# A minibinder against a bacterial PIN domain-containing protein

The surface that the binder covered on this bacterial PIN domain-containing protein was a largely hydrophobic patch formed by neighbouring helices, with an aspartate at one edge and exposed loop backbone at another. The 86-residue minibinder laid its third helix across the patch, while its first helix ran alongside the loops.

Target sequence: MNRFVLDTDVIVAAMRSPSGASAALLGAALDNKIVSLASVPLFFEYEAKCTMPIHWTAAGLTQKQAHVFVDGLAALIEPVKTHYLWRPMLRDPNDEMVLEAAVNGRANAIVTFNLRDYGTVPGTFNIEVLTPAIAIRRVRNE

Starting binder sequence: MKKSKEEIEELRKENKKAEKRLKKLFKKIKKALKKYKKENPGATIEEKFNFMMRLGLKGIADYPPGIRIFAFAILREKIEKELEKE

All structures and binding outcomes here came from computation, not measurement. Each candidate was made from the incumbent, the best design up to that point, and compared with it. Substitutions were always in the binder.

## The loop around target Gly60

The first candidate changed asparagine 15 to leucine and alanine 73 to glycine. Asn15 had hydrogen-bonded to the backbone of target Gly60, and Ala73 had rested against target Val68. In the prediction, the pair seemed to hurt badly. No reliable bound arrangement emerged. A leucine side chain cannot make that hydrogen bond, and glycine tends to loosen a helix, so either could have been responsible.

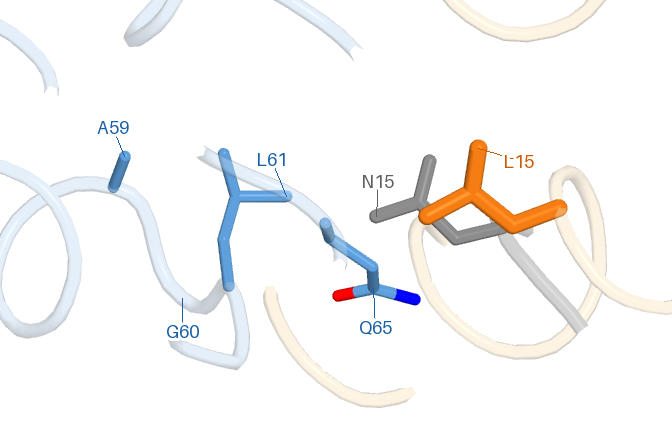
Asparagine 15 to leucine near target Gly60 and Leu61, with the old side chain in gray, the new one in orange and target residues in blue. Throughout, dashed lines are the polar contacts of just the one model drawn; the text counts only contacts that most of the models share.

Next, arginine 12, which lay against target Gly60, was changed to aspartate. Predicted binding to the target was impaired. Asp12 only grazed Gly60, and binder Ile69 lost contact with target Leu76. Aspartate was probably too short to cover the loop as arginine had.

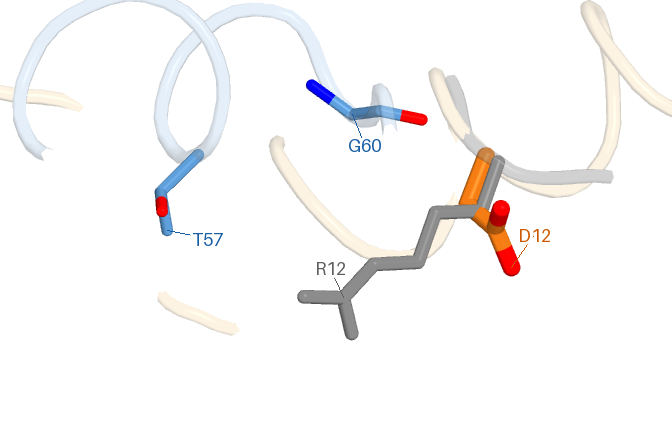
Arginine 12 to aspartate, with target Thr57 and Gly60.

## The third helix and the hydrophobic patch

One candidate combined glycine 66 to leucine with phenylalanine 72 to leucine. Gly66 had shared a backbone hydrogen bond with target Pro18, while Phe72 had covered target Leu30, Gly72 and Ala75. Modelled binding deteriorated sharply, and the binder could not be placed with confidence. Added bulk at a close backbone approach or loss of the broad aromatic ring could each explain this.

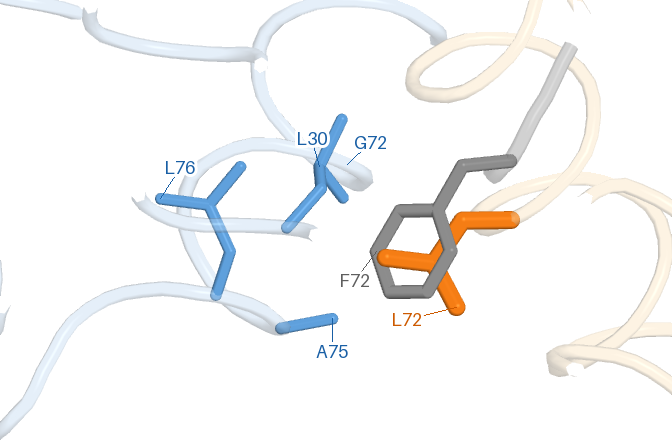
Phenylalanine 72 to leucine, with target Leu30, Gly72, Ala75 and Leu76.

Glycine 66 to leucine was then paired with arginine 76 to tyrosine, altering the residues that met target Pro18 and Ala75, respectively. Against the incumbent, this candidate was predicted to be far weaker. Again there was no dependable model of the complex. Suspicion fell on the shared Leu66, although it was never tested alone.

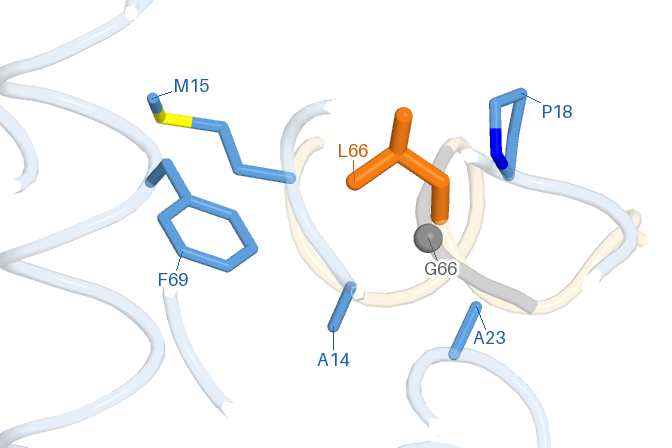
Glycine 66 to leucine among target Ala14, Met15, Pro18, Ala23 and Phe69.

Isoleucine 69 to glutamine changed a residue seated among target Leu26, Leu30, Phe69, Gly72 and Leu76. In the computational screen, it was predicted to weaken binding greatly. The binder's position became uncertain. The likely cost was burying a polar amide among hydrophobic groups that could not replace its hydrogen bonds to water.

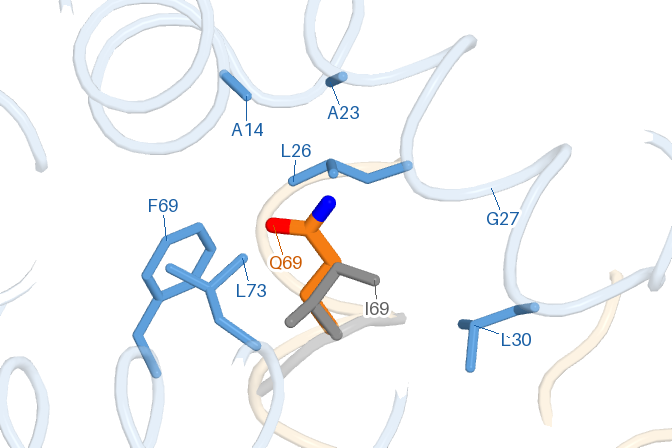
Isoleucine 69 to glutamine, laid onto the earlier design's pose, near target Leu26, Leu30, Phe69 and Leu73.

Isoleucine 69 to leucine put an isomer into the same hydrophobic cluster. This change seemed to hurt predicted binding, though less than glutamine had. Leu69 kept target Leu26, Leu30, Phe69 and Gly72 as neighbours but touched Leu73 in place of Leu76. Together, the two substitutions suggested that the site was sensitive to branching as well as hydrophobicity.

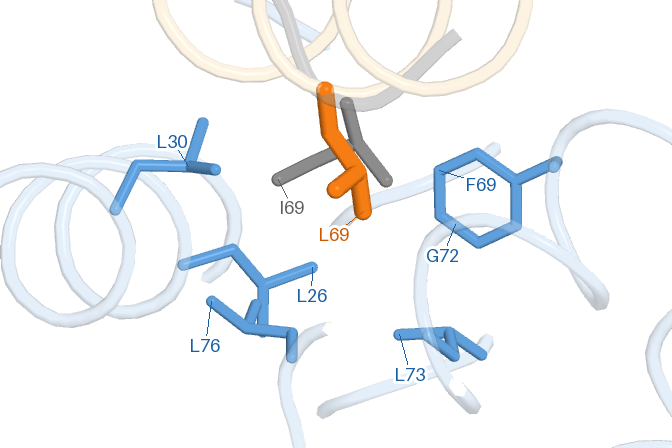
Isoleucine 69 to leucine, with target Leu26, Leu30, Phe69, Leu73 and Leu76.

Arginine 68 to leucine replaced a side chain that lay along target Leu30 and formed a salt bridge with target Asp31. Computed binding under this substitution was severely impaired. Leu68 still touched Leu30, but the salt bridge was gone, as was the contact between binder Ile69 and target Leu76. Nonpolar contact alone apparently could not replace the charge pairing at this edge.

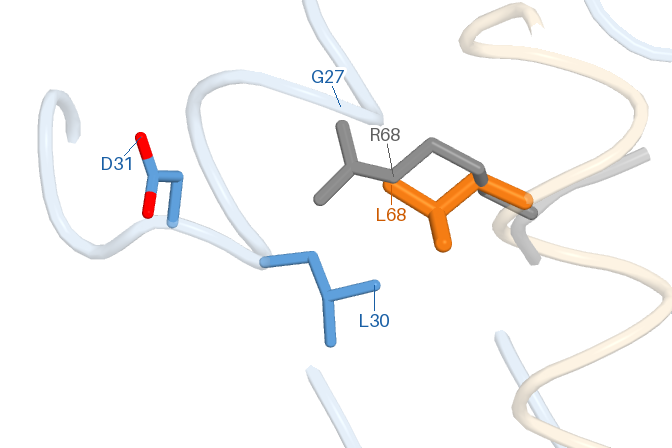
Arginine 68 to leucine, with target Gly27, Leu30 and Asp31.

## Around target Pro18 and Leu61

The next candidate carried proline 64 to asparagine and phenylalanine 70 to isoleucine. Pro64, in the loop before the third helix, had only brushed target Pro18 and Ser19, and Phe70 had leaned on target Gln65 and Val68. Predicted binding improved, and this candidate became the incumbent, carrying both substitutions forward.

Asn64 hydrogen-bonded to target Ser19, and Ile70 settled against target Leu61, Val68 and Phe69. Either the new polar bond or the more hydrophobic seating could have supplied the gain. Binder Ile69 lost target Leu76 here too, so that contact appeared dispensable.

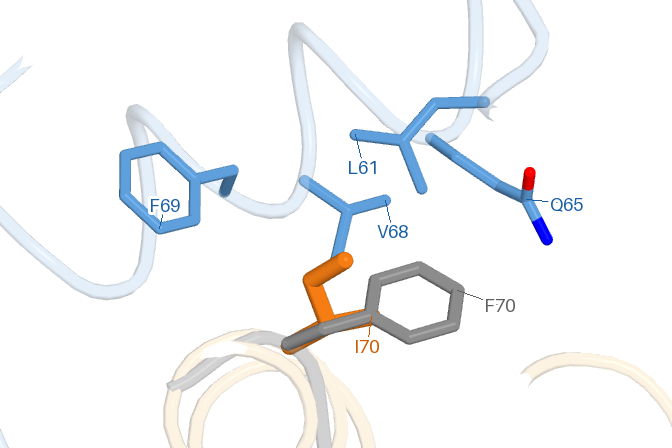
Phenylalanine 70 to isoleucine, with target Leu61, Gln65, Val68 and Phe69.

Arginine 12 to tyrosine and glycine 66 to tyrosine followed, at the residues that touched target Gly60 and bonded to the backbone of target Pro18. Relative to the new incumbent, modelled binding was much weaker. Tyr12 touched target Gly60 and Leu61 and bonded to the Leu61 backbone. Tyr66 reached target Met15, Pro18 and Leu61 and bonded to the Ala59 backbone, but the backbone bond to Pro18 was absent. The added contacts did not explain the decline, though crowding at binder position 66 would fit the leucine results as well.

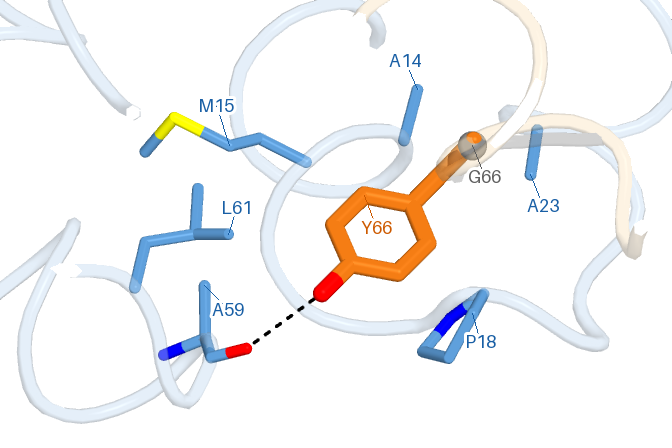
Glycine 66 to tyrosine, with target Met15, Pro18, Ala59 and Leu61.

Lysine 3 to phenylalanine was tried with asparagine 64 to aspartate. Lys3, near the binder's amino terminus, had hydrogen-bonded to the backbone of target Arg16 and Ala58, and Asn64 to target Ser19. The pair was predicted to weaken binding substantially. Phe3 touched the same residues without bonding to them, and Asp64 made only glancing contact with target Pro18 and Ser19. Both substitutions removed side-chain hydrogen-bond donors, a plausible cost at either site.

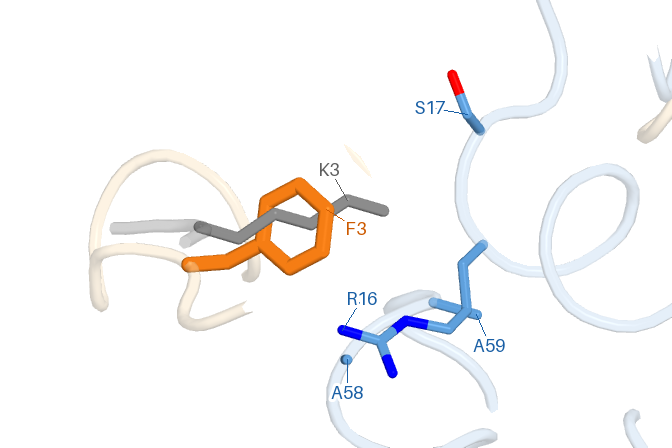
Lysine 3 to phenylalanine, with target Arg16, Ser17, Ala58 and Ala59.

Leucine 11 to phenylalanine enlarged a first-helix residue that sat against target Pro18 and Ala59. The change seemed to hurt computed binding considerably. Phe11 met target Gly60 instead, and binder Lys3 lost its bond to target Ala58. The ring probably did not fit the leucine's space and disturbed its surroundings.

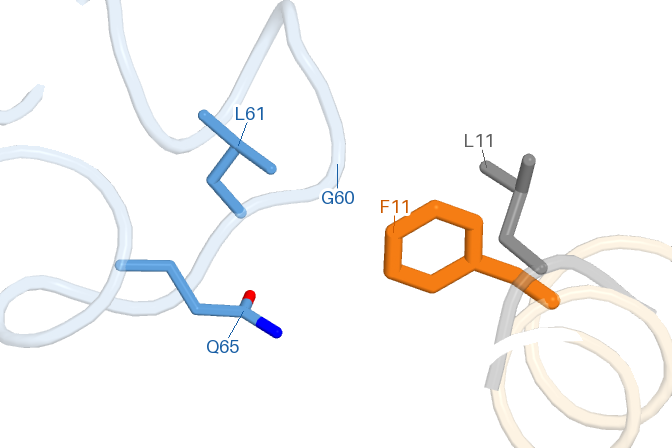
Leucine 11 to phenylalanine, with the old binder laid onto the new pose, near target Gly60, Leu61 and Gln65.

## The target helix bearing Ala23, Leu30 and Asp31

Arginine 68 to histidine came with isoleucine 74 to phenylalanine. Arg68 had engaged target Leu30 and Asp31, and Ile74 had contacted target Val68. Predicted binding with these substitutions was heavily impaired. His68 retained Leu30 without the salt bridge, and Phe74 scarcely reached Val68. Binder Phe72 and Ala73 also lost contact with target Gly72 and Asp71, respectively. Histidine is short and mostly neutral, so the result agreed with a need for the salt bridge, although Phe74 may have contributed.

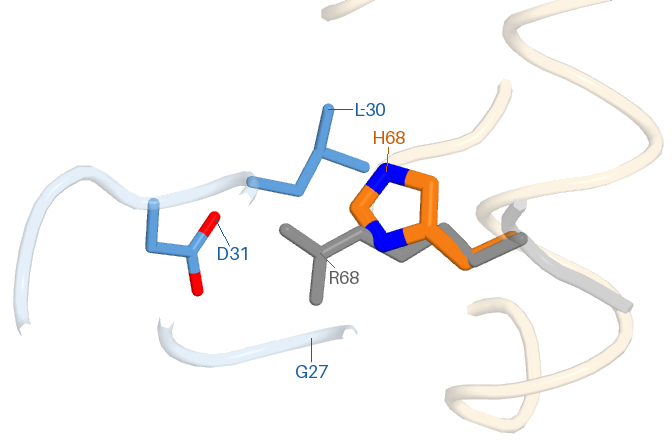
Arginine 68 to histidine, with target Gly27, Leu30 and Asp31.

Proline 65 to methionine altered the start of the third helix, where proline had touched target Ala23 and Ala24. Modelled binding improved, and Met65 joined Asn64 and Ile70 in the incumbent. The methionine contacted target Ala14, Ala23 and Leu26, suggesting that its long, flexible side chain reached hydrophobic surface that proline could not.

Elsewhere, binder Asn15 gained a bond to the backbone of target Ala59, and binder Ile70 gained contact with target Gln65. Binder Gly66 lost its bond to target Pro18, and binder Ala73 no longer rested on target Val68 and Asp71. Any advantage of Gly66 therefore seemed to lie more in its size than in that bond.

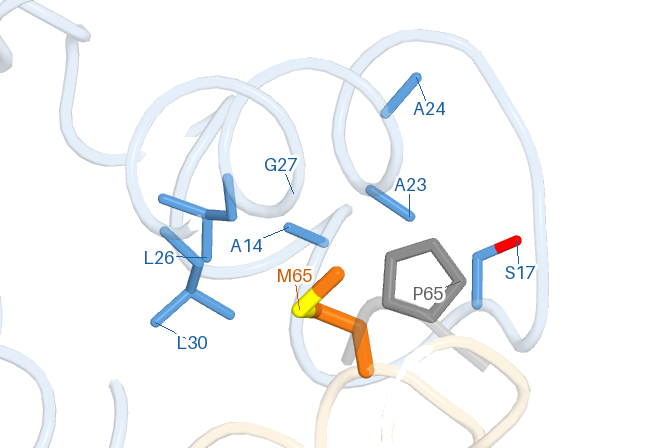
Proline 65 to methionine, with target Ala14, Ala23, Ala24 and Leu26.

The following candidate changed leucine 57 to glycine and phenylalanine 72 to glutamate. Leu57, in the second helix, had grazed target Leu30, while Phe72 had spread across target Leu30, Gly72, Ala75 and Leu76. Compared with the incumbent, expected binding was far weaker. Gly57 made no lasting contact, and Glu72 kept only Leu30. Binder Lys3 and Asn15 lost their bonds to target Ala58 and Ala59, and binder Met65 lost target Ala14. A charge on the hydrophobic patch was a likely cause, but glycine could also have destabilized the second helix.

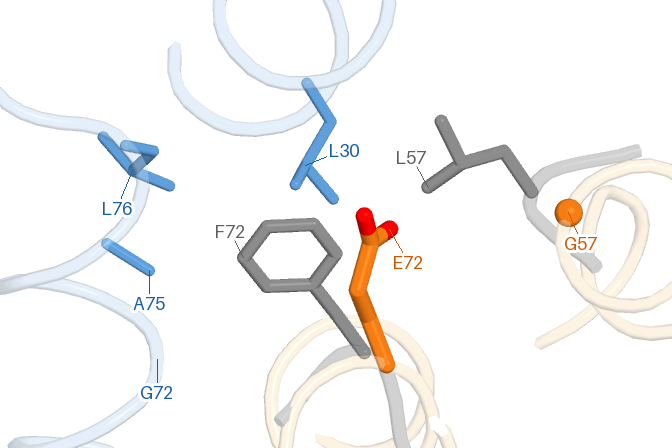
Phenylalanine 72 to glutamate and leucine 57 to glycine, with target Leu30, Gly72, Ala75 and Leu76.

## The rim of the interface

Lysine 3 to tyrosine and arginine 68 to valine changed the residues that bonded to the backbone of target Arg16 and Ala58 and paired with target Asp31, respectively. The screen predicted a large loss of binding, and no trustworthy complex was obtained. Valine could not form the salt bridge, consistent with the other Arg68 replacements, but the role of Tyr3 remained unresolved.

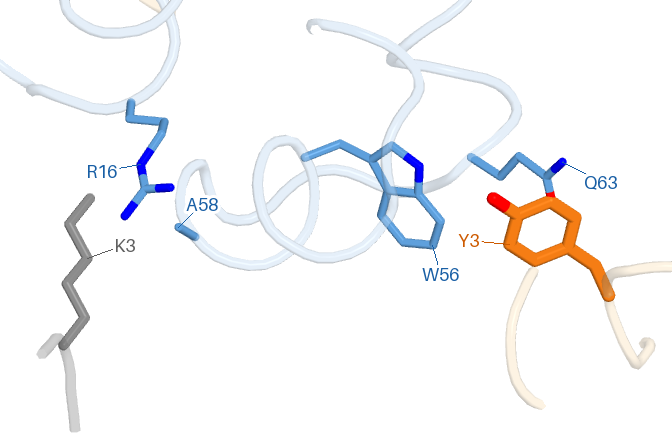
Lysine 3 to tyrosine, laid onto the earlier design's pose, near target Arg16, Trp56, Ala58 and Gln63.

Asparagine 64 to glutamine was combined with isoleucine 74 to leucine. In this incumbent, Asn64 rested on target Pro18, and Ile74 only skimmed target Val68. The pair seemed to hurt predicted binding greatly. Both new residues kept those contacts, but the binder shifted, losing the bonds from Lys3 and Asn15 to target Ala58 and Ala59 and the contact from Met65 to target Ala14. The local contacts did not explain the movement.

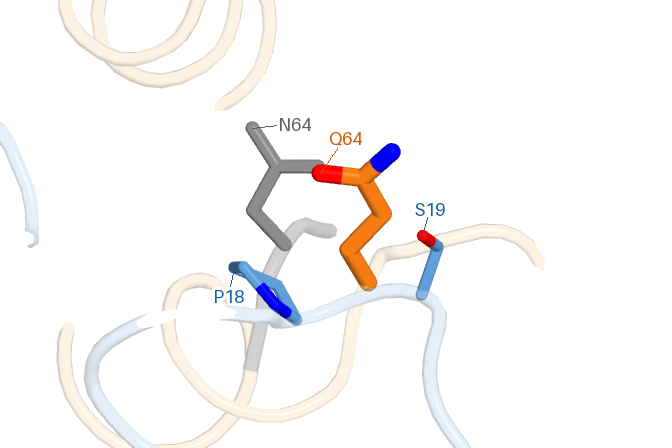
Asparagine 64 to glutamine, with target Pro18 and Ser19.

Leucine 57 to phenylalanine accompanied methionine 65 to arginine. Leu57 had lightly touched target Leu30, and Met65 had lain against target Ala14, Ala23 and Leu26. Computed binding was markedly impaired. Phe57 made fuller contact with Leu30, whereas Arg65 touched target Ala23 and Ala24 and brought its positive charge near target Arg140. Binder Ala73 and Ile74 gained contact with target Val68, while binder Asn15, Ile70 and Phe72 each lost some contact. Charge repulsion and loss of the methionine's packing plausibly outweighed the gains, though neither substitution was isolated.

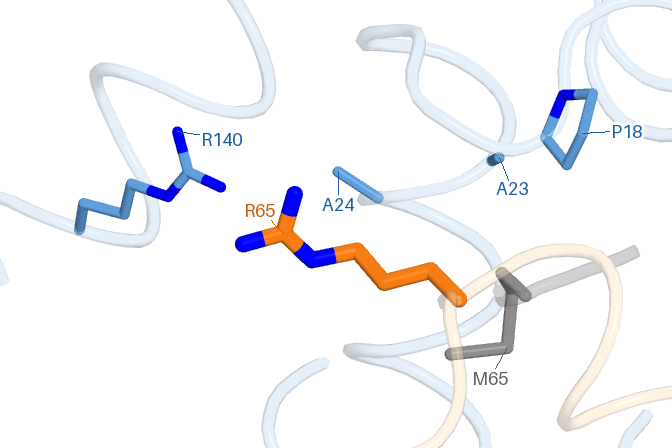
Methionine 65 to arginine, with the old binder laid onto the new pose, near target Ala23, Ala24 and Arg140.

## Along the binder's first helix

Isoleucine 8 to leucine changed a residue that contacted target Thr57 and Ala58. Predicted binding deteriorated steeply. Leu8 retained only Ala58, and binder Asn15 lost its bond to target Ala59. Isoleucine's branch near the backbone may have helped seat this helix against the target.

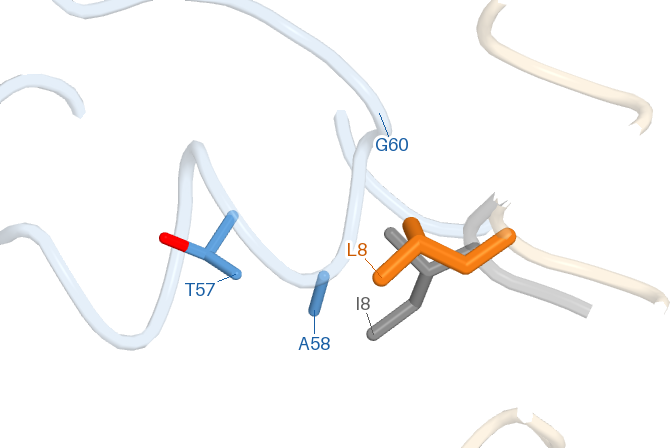
Isoleucine 8 to leucine, with target Thr57, Ala58 and Gly60.

Glutamate 19 to aspartate shortened a side chain that hydrogen-bonded to target Gln65. Beside the incumbent, this candidate was predicted to bind far more weakly. Asp19 had no consistent target contact, and the bond from binder Asn15 to target Ala59 disappeared again. Since the charge was unchanged, lost reach was the likely reason.

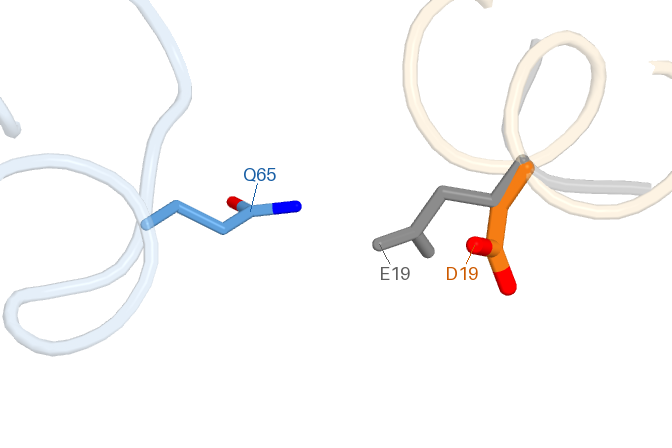
Glutamate 19 to aspartate, with target Gln65.

## The interface as a whole

The best design carried proline 64 to asparagine, proline 65 to methionine and phenylalanine 70 to isoleucine. It was predicted to bind far better than the starting design, and its interface was modelled with confidence.

Final binder sequence: MKKSKEEIEELRKENKKAEKRLKKLFKKIKKALKKYKKENPGATIEEKFNFMMRLGLKGIADYNMGIRIIAFAILREKIEKELEKE

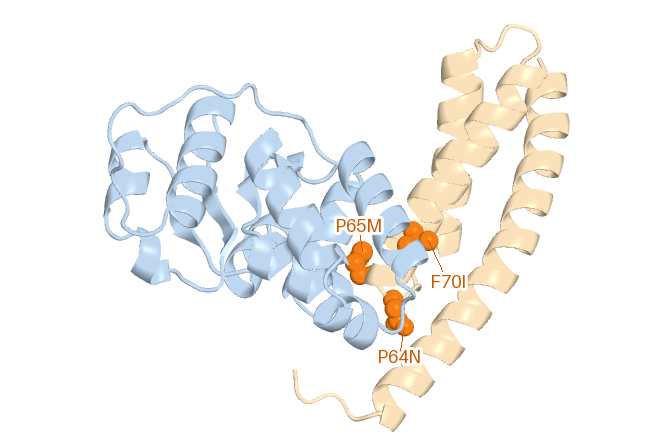
The final complex, with the target in pale blue, the binder in pale orange and the side chains that differ from the start as orange spheres.

The predictions favored a closely fitted hydrophobic face on the binder's third helix. This meant isoleucine at 69 against target Leu26, Leu30 and Phe69, and methionine at 65 reaching target Ala14 and Leu26. Paired substitutions gave less direct support to binder Asn64, Ile70 and Phe72, and to keeping glycine at 66. At the edge of the patch, they favored arginine at binder position 68, paired with target Asp31.

Along the target's loops, the predictions favored binder Ile8 and Leu11 for aliphatic packing, a long Arg12 over target Gly60, and Glu19 to reach target Gln65. Binder Lys3 and Asn15 supplied hydrogen bonds to the target's backbone, although neither was changed alone. The models argued against polar groups on the hydrophobic patch, bulk at binder position 66, an aromatic ring at 11, and positive charge near target Arg140. Even conservative substitutions called for care, since leucine at binder position 8 or 69 and aspartate at 19 each weakened predicted binding.